# Mutating a minibinder against Fas apoptotic inhibitory molecule 1

The target is Fas apoptotic inhibitory molecule 1 from *Oikopleura dioica*.

Target sequence: MSEIKWVVPMSSGNHVIEFSHGTTTGSRLIKVDGKEVVRQDWMFRLVGEETFTVGPKKVPARLKIEAVGGVTYSYKLYLKEKLLEKYVREAAKNMLIWKVILPSGFKQRIAIEKDTLDIWVGNEKIEAESGFTDNGSEQLFVLEGKQFQILVFTSGKRHEGIIHQLIYDGELCVPQDP

Starting binder sequence: MKKFKFRDPILNALLKKLLDKVGEIDDEEEVEDLVNKFLKFKKQYGPDAGNDEEVLEAVRERRSQ

Predicted starting complex, target first:
């Protein structure tokens, strides 16, 4: 029995993919966020591929099982037909993540997708009040009675590009490193 | 039929937000204010392959629905 776990950071949160492979029975069990998405209790072929989706955006995934030696296997995960490591690197350029402490004491993950301006609070895409300012755009939303503002603007310096900021109760939040 | 798009995906996301917002608003003065703010941002961001007239046409089309 071989077991492997991947953690896939997405705008909707960190998704956990677990794979159990019966190296004698050919059994395959894939779980996404604790839920079974593929179950094969016995397979004549010990290698092959399985397809499934990950997260609320149903990102297409493919797990490839290859023999490397006698009882040794290689397991490769692809997302949108990109090897996981490449997918994660490219996705990180398109999102910003903040973690903030809400009045309740709960540590809340907030993410923005740069190419859609969609805002994710935990695993849920939220509706925000959108508007424009003198030098960019803003999105406003409320969590636990506190106002949050995401600003998108330019500094006027081309090398800095477009800046995204989260303001929580009047204070600038520092984004989490990719 | 293809929709107008900027080369920069962030400008496209902002355009989509503009178009969604102007489709919800009846007040023409409020629409004009939003469009002018978007065009000001686009100018500050720097020249893009798209031009102001293409934005205005997209706004007119959205509001005609």
């Amino acid at each position: 029995m071989s077991e492997i776990k991947w953690v896939v950071p997405m705008s909707s949160g960190n998704h956990v993919i677990e794979f159990s492979h019966g190296t004698t029975t050919g059994s395959r069990l894939i779980k996404v966020d604790g839920k079974e998405v593929v179950r094969q209790d016995w397979m004549f072929r010990l290698v092959g591929e399985e397809t499934f989706t990950v997260g609320p955006k149903k990102v297409p995934a493919r797990l490839k099982i290859e023999a490397v030696g006698g009882v040794t296997y290689s397991y490769k995960l692809y997302l949108k037909e990109k090897l996981l490591e490449k997918y994660v690197r490219e996705a990180a350029k398109n999102m910003l993540i903040w973690k903030v402490i809400l009045p309740s004491g709960f540590k809340q993950r907030i993410a923005i997708e740069k190419d859609t301006l969609d805002i994710w609070v935990g695993n849920e895409k939220i509706e925000a009040e959108s508007g424009f300012t003198d030098n960019g755009s803003e999105q406003l939303f409320v969590l636990e009675g506190k106002q949050f503002q995401i600003l998108v603007f330019t500094s006027g310096k081309r090398h800095e590009g477009i800046i995204h900021q989260l303001i929580y109760d009047g204070e600038l939040c520092v984004p989490q490193d990719p | 039929m293809k929709k107008f798009k900027f080369r920069d995906p962030i400008l496209n996301a902002l355009l989509k937000k503009l178009l969604d917002k102007v489709g919800e608003i009846d007040d023409e003065e409020e629409v004009e204010d939003l469009v002018n703010k978007f065009l000001k941002f686009k100018k500050q961001y720097g020249p893009d392959a798209g031009n102001d007239e293409e934005v205005l046409e997209a706004v007119r089309e959205r509001r005609s629905q």

Every structure here, and every mutation's effect on binding, is computed rather than measured.

## Ile10Gln + Leu34Ala

Would Ile10Gln + Leu34Ala strengthen the binder's grip on the target?

Result: Yes, predicted binding is far stronger, and this mutant becomes the running best. The starting binder cannot be placed reliably on the target. Now Gln10, in the binder's first helix, rests against target Lys114, while Ala34, in the second, grazes target Phe132. Polar glutamine may suit its charged neighbour, and alanine may relieve crowding, but we cannot credit either separately.

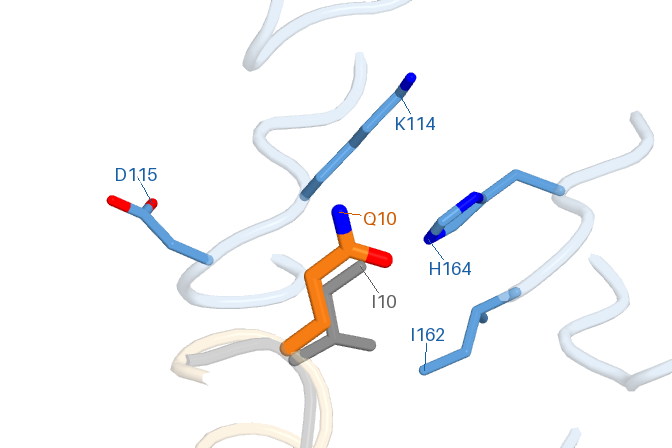
Ile10Gln, with the old side chain gray, the new one orange, and target Lys114, Asp115, Ile162 and His164 blue. The close-ups each come from a single predicted structure, whose polar contacts are dashed; the discussion ignores those that don't recur across predictions.

## Leu11Glu

Might the Leu11Glu mutant be expected to bind more poorly?

Result: Yes, poorer binding is expected, so Leu11 stays. This first-helix leucine brushes target Ile162, whereas glutamate finds no lasting partner. Binder Lys17 gains a hydrogen bond to target Gln139, apparently too little to offset placing a charge beside a hydrophobic surface.

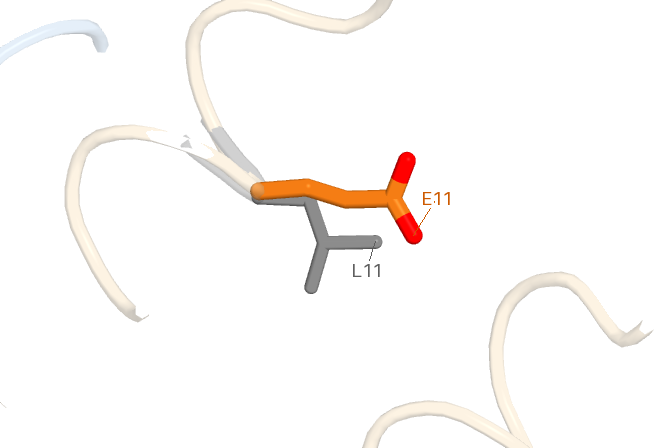
Leu11Glu, with no target residue near enough to be drawn.

## Lys17Tyr + Phe38Trp + Lys40His + Tyr45Trp

Suppose we can afford only mutants that improve binding. Does Lys17Tyr + Phe38Trp + Lys40His + Tyr45Trp qualify?

Result: It doesn't; predicted binding falls sharply. In the running best, Lys17 meets target Leu117, Phe38 meets target Phe132, Lys40 skims target Asp134, and Tyr45 covers target Gly161 and Ile162. The mutant has no dependable docking arrangement. Its bulkier rings may not fit, though no single culprit stands out.

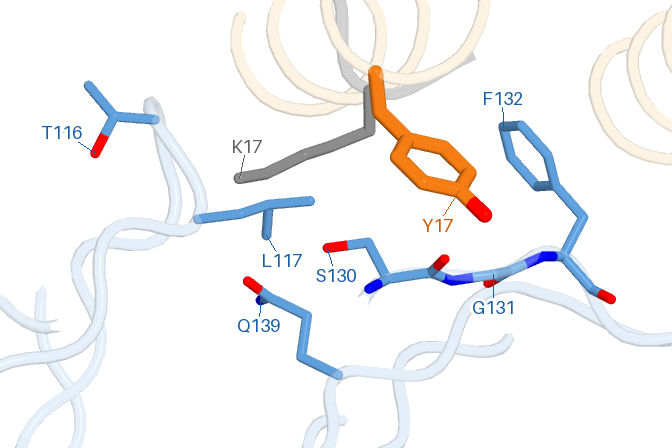
Lys17Tyr, shown with target residues including Leu117, Ser130 and Phe132.

## Phe41Asn + Tyr45Asn

Is this binder improved by Phe41Asn + Tyr45Asn?

Result: It appears not; modelled binding worsens greatly. Both rings project from the binder's second helix, Phe41 onto target Gly136, Phe153, Thr154 and Ile162, and Tyr45 onto target Gly161 and Ile162. Without them, no convincing complex emerges. Small, polar asparagines probably cannot cover this largely nonpolar patch, so the rings stay.

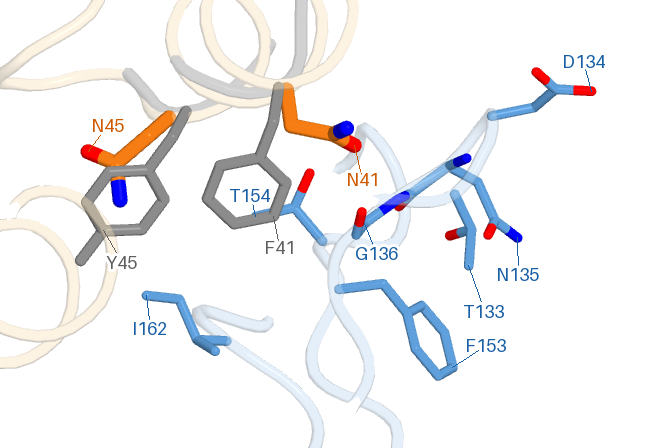
Phe41Asn + Tyr45Asn, with target residues including Gly136, Phe153, Thr154 and Ile162.

## Phe38Lys

If you tried Phe38Lys, what outcome would you anticipate?

Result: A steep decline in predicted binding. Binder Phe38 lies against target Phe132, and with lysine there the binder's placement becomes uncertain. This mutation comes alone, so the position clearly matters, probably because a charged, flexible chain is a poor substitute in a contact between rings.

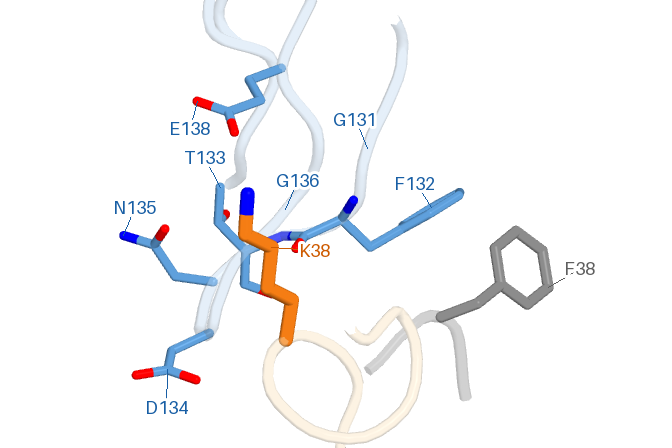
Phe38Lys laid onto the earlier design's pose, with target residues including Phe132, Thr133 and Asp134.

## Gly46Asp

Will the target be bound less tightly after Gly46Asp?

Result: No, the prediction is tighter binding, and Asp46 joins the running best. Gly46, in a binder loop, only just reaches target Arg158. Aspartate supplies a negative side chain and forms a salt bridge with it, while binder Tyr45 gains contact with target Thr154. Both plausibly contribute.

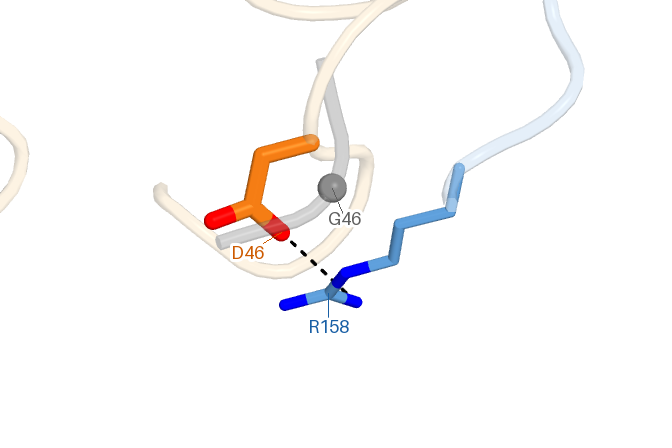
Gly46Asp beside target Arg158.

## Leu11Ile + Lys40Asn + Tyr45Leu + Asp46Glu

Would Leu11Ile + Lys40Asn + Tyr45Leu + Asp46Glu strengthen the grip?

Result: No, the modelled grip is much weaker. Binder Ile11 loses the light touch on target Ile162, and Asn40 lacks the hydrogen bond Lys40 now makes to the backbone of target Asp134. Leu45 keeps target Ile162 but gives up Thr154 and Gly161. Glu46 loses the salt bridge despite its charge, suggesting that length matters too. Binder Gln10 gains a hydrogen bond to target His164, but binder Leu14 leaves target Val152.

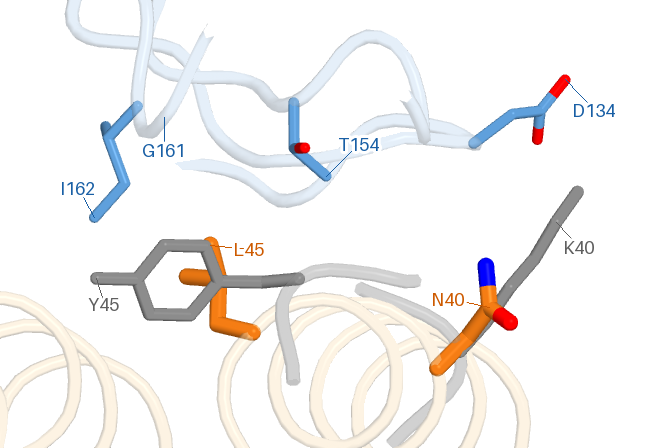
Tyr45Leu + Lys40Asn, with target Asp134, Thr154, Gly161 and Ile162.

## Gln44Glu

Might we expect Gln44Glu to make binding poorer?

Result: No; predicted binding is similar, and the running best is unchanged. Either side chain at this second-helix position merely skims target Thr154 and Gly156. Neither of those is charged, which may explain why adding a charge matters so little.

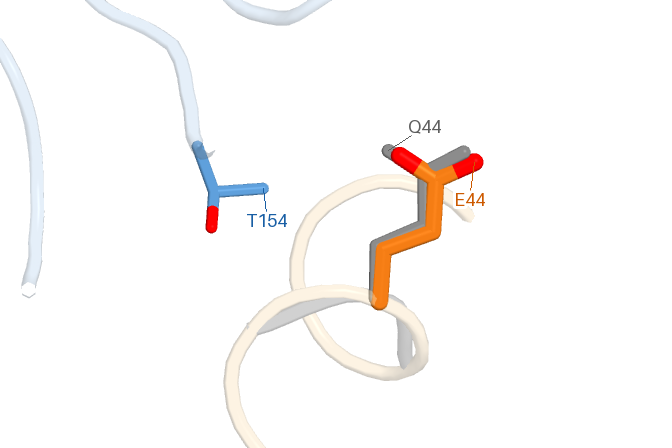
Gln44Glu beside target Thr154.

## Pro9Ser + Tyr45Ile + Asp46Phe + Asp48Glu

On a budget reserved for improvements, does Pro9Ser + Tyr45Ile + Asp46Phe + Asp48Glu qualify?

Result: It doesn't; computed binding drops a long way. Binder Ser9 has a fainter contact with target Asp115 than proline does, and Ile45 retains only target Ile162. Phe46 forfeits the salt bridge to target Arg158, and Glu48 loses a glancing contact with that arginine. Binder Gln44 settles against target Thr154, but binder Leu14 again leaves target Val152. Losing tyrosine's reach and the charge pair together is a plausible cause.

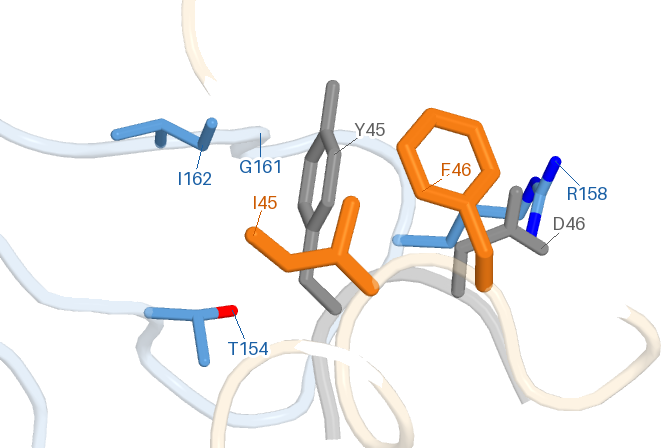
Tyr45Ile + Asp46Phe, with target Thr154, Arg158, Gly161 and Ile162.

## Pro9Thr + Leu18Met + Lys37Glu + Asp48Leu

Is the binder improved by Pro9Thr + Leu18Met + Lys37Glu + Asp48Leu?

Result: It appears not; binding is predicted to be far worse. Binder Lys37 lies along target Phe132 and Thr133, whereas Glu37 brings a negative charge near target Asp134. Repulsion is a reasonable suspect. However, Thr9 also loosens contact with target Asp115, and Leu48 no longer reaches target Arg158. Met18 preserves leucine's contact with target Phe132.

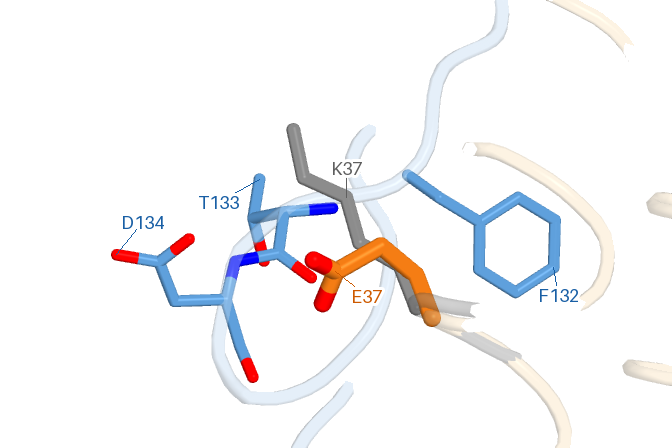
Lys37Glu, with target Phe132, Thr133 and Asp134.

## Leu14Met

What would you anticipate from Leu14Met?

Result: Essentially no change in predicted binding, so the running best stands. From the first helix, Leu14 contacts target Leu117 and Val152. Methionine, longer and also hydrophobic, keeps these and extends to target Gly136 and Ser137. Touching more of the target does not automatically make a better design.

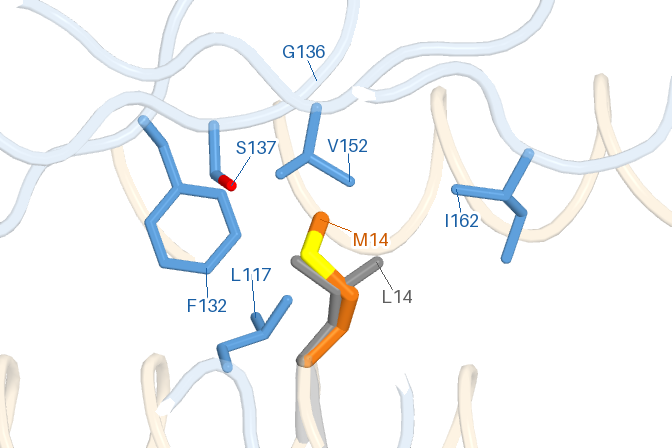
Leu14Met, with target residues including Leu117, Gly136, Ser137 and Val152.

## Leu14Ala + Lys17Ala + Leu18Glu + Lys21Glu

Will the target be held less tightly after Leu14Ala + Lys17Ala + Leu18Glu + Lys21Glu?

Result: Yes, far less tightly in the prediction, which no longer settles on a binding orientation. The alanines shorten first-helix side chains that reach target Leu117, and Glu18 puts a charge where leucine meets target Phe132. Glu21 replaces a lysine that forms a salt bridge with target Glu129 and a hydrogen bond to the backbone of target Ser130. Any of these could contribute.

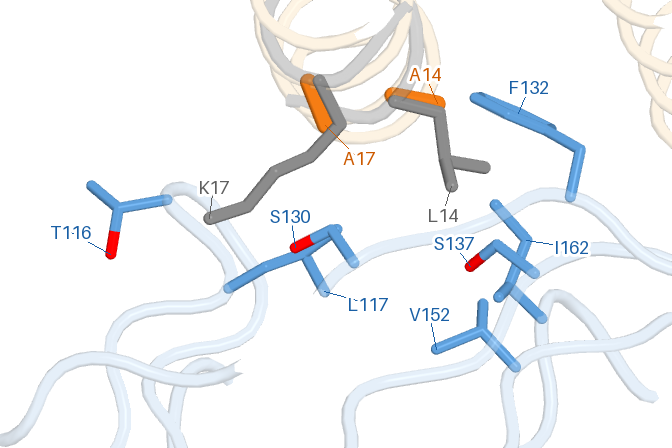
Lys17Ala + Leu14Ala laid onto the earlier design's pose, with target residues including Leu117, Phe132 and Val152.

## Leu14Met + Lys17Met + Ile25Leu + Gln44Glu

Would Leu14Met + Lys17Met + Ile25Leu + Gln44Glu give a firmer grip?

Result: Yes, modelled binding strengthens, and all four mutations enter the running best. Where binder Lys17 meets only target Leu117, Met17 also reaches Ser130, Phe132 and Gln139. Met14 adds target Phe132 to the contacts it makes as a lone mutation, and binder Lys21 nestles against target Ser130. Loop residue Leu25, like isoleucine, has no persistent target contact, and Glu44 remains peripheral.

Since Leu14Met and Gln44Glu are each neutral alone, hydrophobic packing by Met17, perhaps together with Met14, is an attractive explanation, though this mutant does not isolate it.

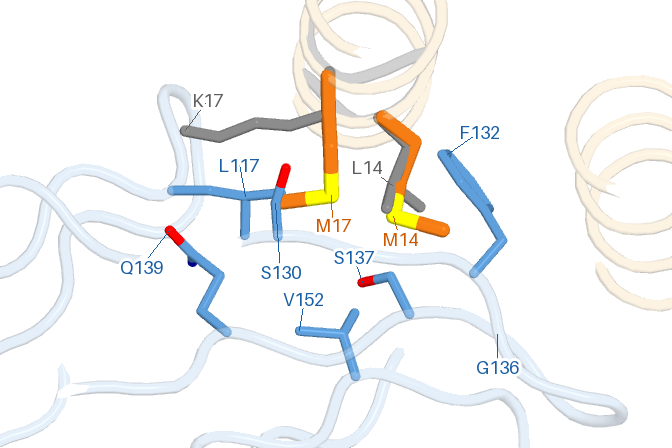
Lys17Met + Leu14Met, with target residues including Leu117, Ser130, Phe132 and Gln139.

## Gln10Met + Lys40Arg

Might Gln10Met + Lys40Arg be expected to bind more poorly?

Result: Yes, poorer binding is expected. Binder Gln10 contacts target Lys114 and Ile162; the nonpolar Met10 trades Lys114 for Leu117. Arg40 stays positive but loses the hydrogen bond to target Asp134. Binder Met14, Lys21 and Tyr45 also lose packing against target Leu117, Ser130 and Gly161, respectively, suggesting that the disturbance spreads.

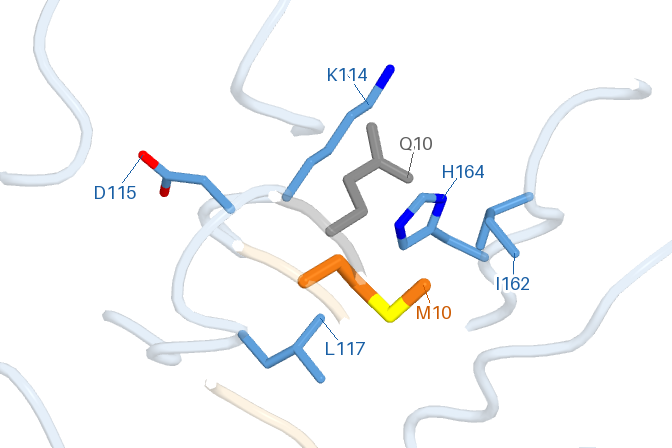
Gln10Met, with target residues including Lys114, Leu117 and Ile162.

## Phe38Trp + Phe41Leu

If we can pay only for gains in binding, does Phe38Trp + Phe41Leu qualify?

Result: It doesn't; predicted binding goes down steeply. Binder Trp38 still meets target Phe132, but Leu41 keeps only target Gly136 and Phe153, losing Thr154 and Ile162. Binder Met14 also comes away from target Leu117, Phe132 and Gly136. Both replacements are hydrophobic, so size and shape seem to matter as well.

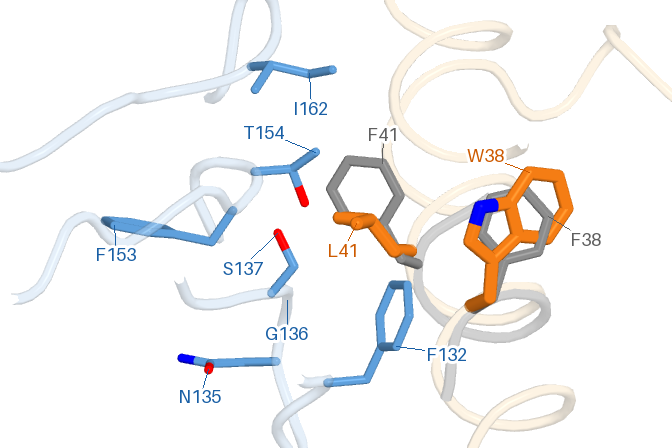
Phe41Leu + Phe38Trp, with target residues including Phe132, Phe153, Thr154 and Ile162.

## Ala34Ser + Lys40Phe

Does Ala34Ser + Lys40Phe improve the binder?

Result: It appears not; computed binding hardly moves, and neither mutation is kept. Binder Ser34, small like alanine, still grazes target Phe132. Phe40 gives up the hydrogen bond to the backbone of target Asp134, suggesting that this bond is dispensable, unless serine compensates.

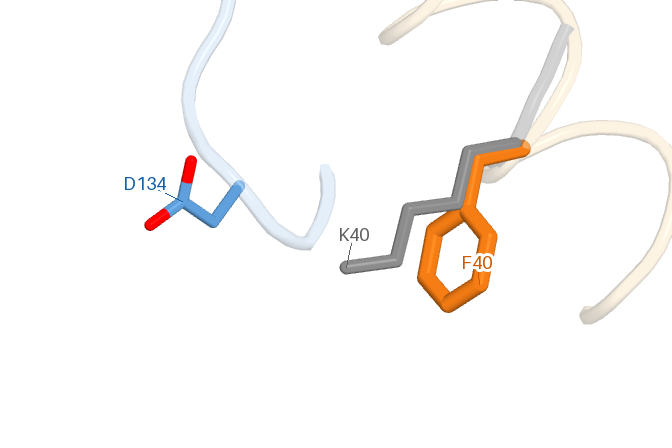
Lys40Phe beside target Asp134.

## Met17Asn + Lys40Tyr

What outcome would you anticipate for Met17Asn + Lys40Tyr?

Result: A decline in predicted binding. The shorter, polar Asn17 keeps target Ser130 but loses Leu117, Phe132 and Gln139. Packing of binder Met14 against target Phe132, and of binder Lys21 against target Ser130, also disappears. Tyr40 loses the bond to target Asp134, but the previous mutant tolerates that, making position 17 the likelier cause.

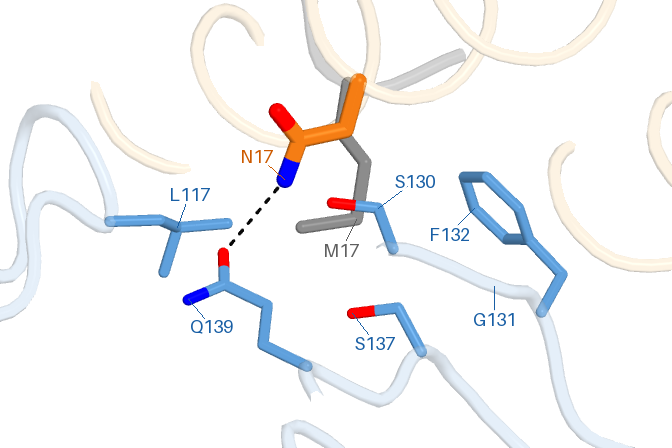
Met17Asn, with target residues including Leu117, Ser130, Phe132 and Gln139.

## Pro9Glu + Gln10Arg + Met17His + Lys21Asn

Will the target be bound less tightly after Pro9Glu + Gln10Arg + Met17His + Lys21Asn?

Result: Yes, much looser binding is predicted. Binder Arg10 forms a salt bridge with target Asp115 but sits near the like charge of target Lys114, while Glu9 retains little of proline's contact with Asp115. His17 gains a hydrogen bond to the backbone of target Gly131, Asn21 preserves the contacts with target Ser130, and binder Pro47 reaches target Arg158. Meanwhile, binder Met14 loses target Leu117 and binder Phe41 loses target Gly136. Repulsion and lost packing may outweigh the gains.

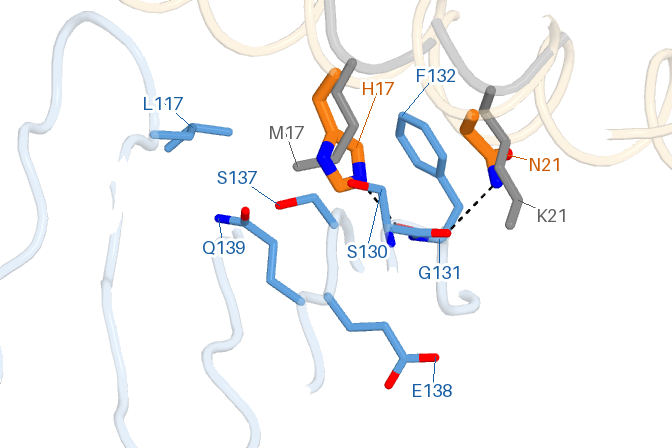
Met17His + Lys21Asn, with target residues including Leu117, Ser130, Gly131 and Phe132.

## What this target wants from a binder

The best design overall carries Ile10Gln + Leu14Met + Lys17Met + Ile25Leu + Leu34Ala + Gln44Glu + Gly46Asp. Its interface is confidently modelled, and it is predicted to bind far better than the start.

Final binder sequence: MKKFKFRDPQLNAMLKMLLDKVGELDDEEEVEDAVNKFLKFKKEYDPDAGNDEEVLEAVRERRSQ

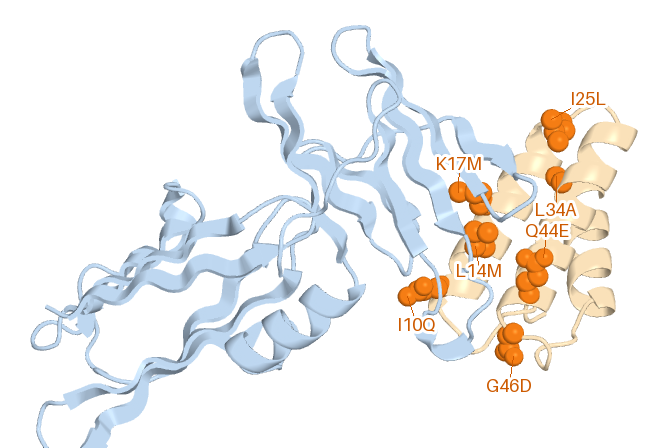
The whole final complex, with the target pale blue, the binder pale orange, and side chains that differ from the start as orange spheres.

The predictions favor well-fitted hydrophobic side chains around target Leu117, Phe132 and Ile162. The binder's first helix supplies Met14, Met17 and Leu18, and its second supplies the aromatic Phe38, Phe41 and Tyr45. Around these, binder Pro9 and Ala13 meet the target loop at Asp115, Lys21 bonds to the backbone of target Ser130, and Lys37 lies along target Phe132 and Thr133.

They also favor glutamine at binder position 10 together with a small residue at 34, and aspartate at 46. That aspartate pairs with target Arg158 when introduced, although the bridge is not among the final design's main contacts. Binder positions 40 and 44 appear more forgiving.

The predictions argue against charges at binder positions 11 and 38 and, less certainly because those mutations come in groups, against like charges beside target Lys114 or Asp134, short side chains at binder positions 14 and 17, and shrinking or enlarging the second helix's interface rings.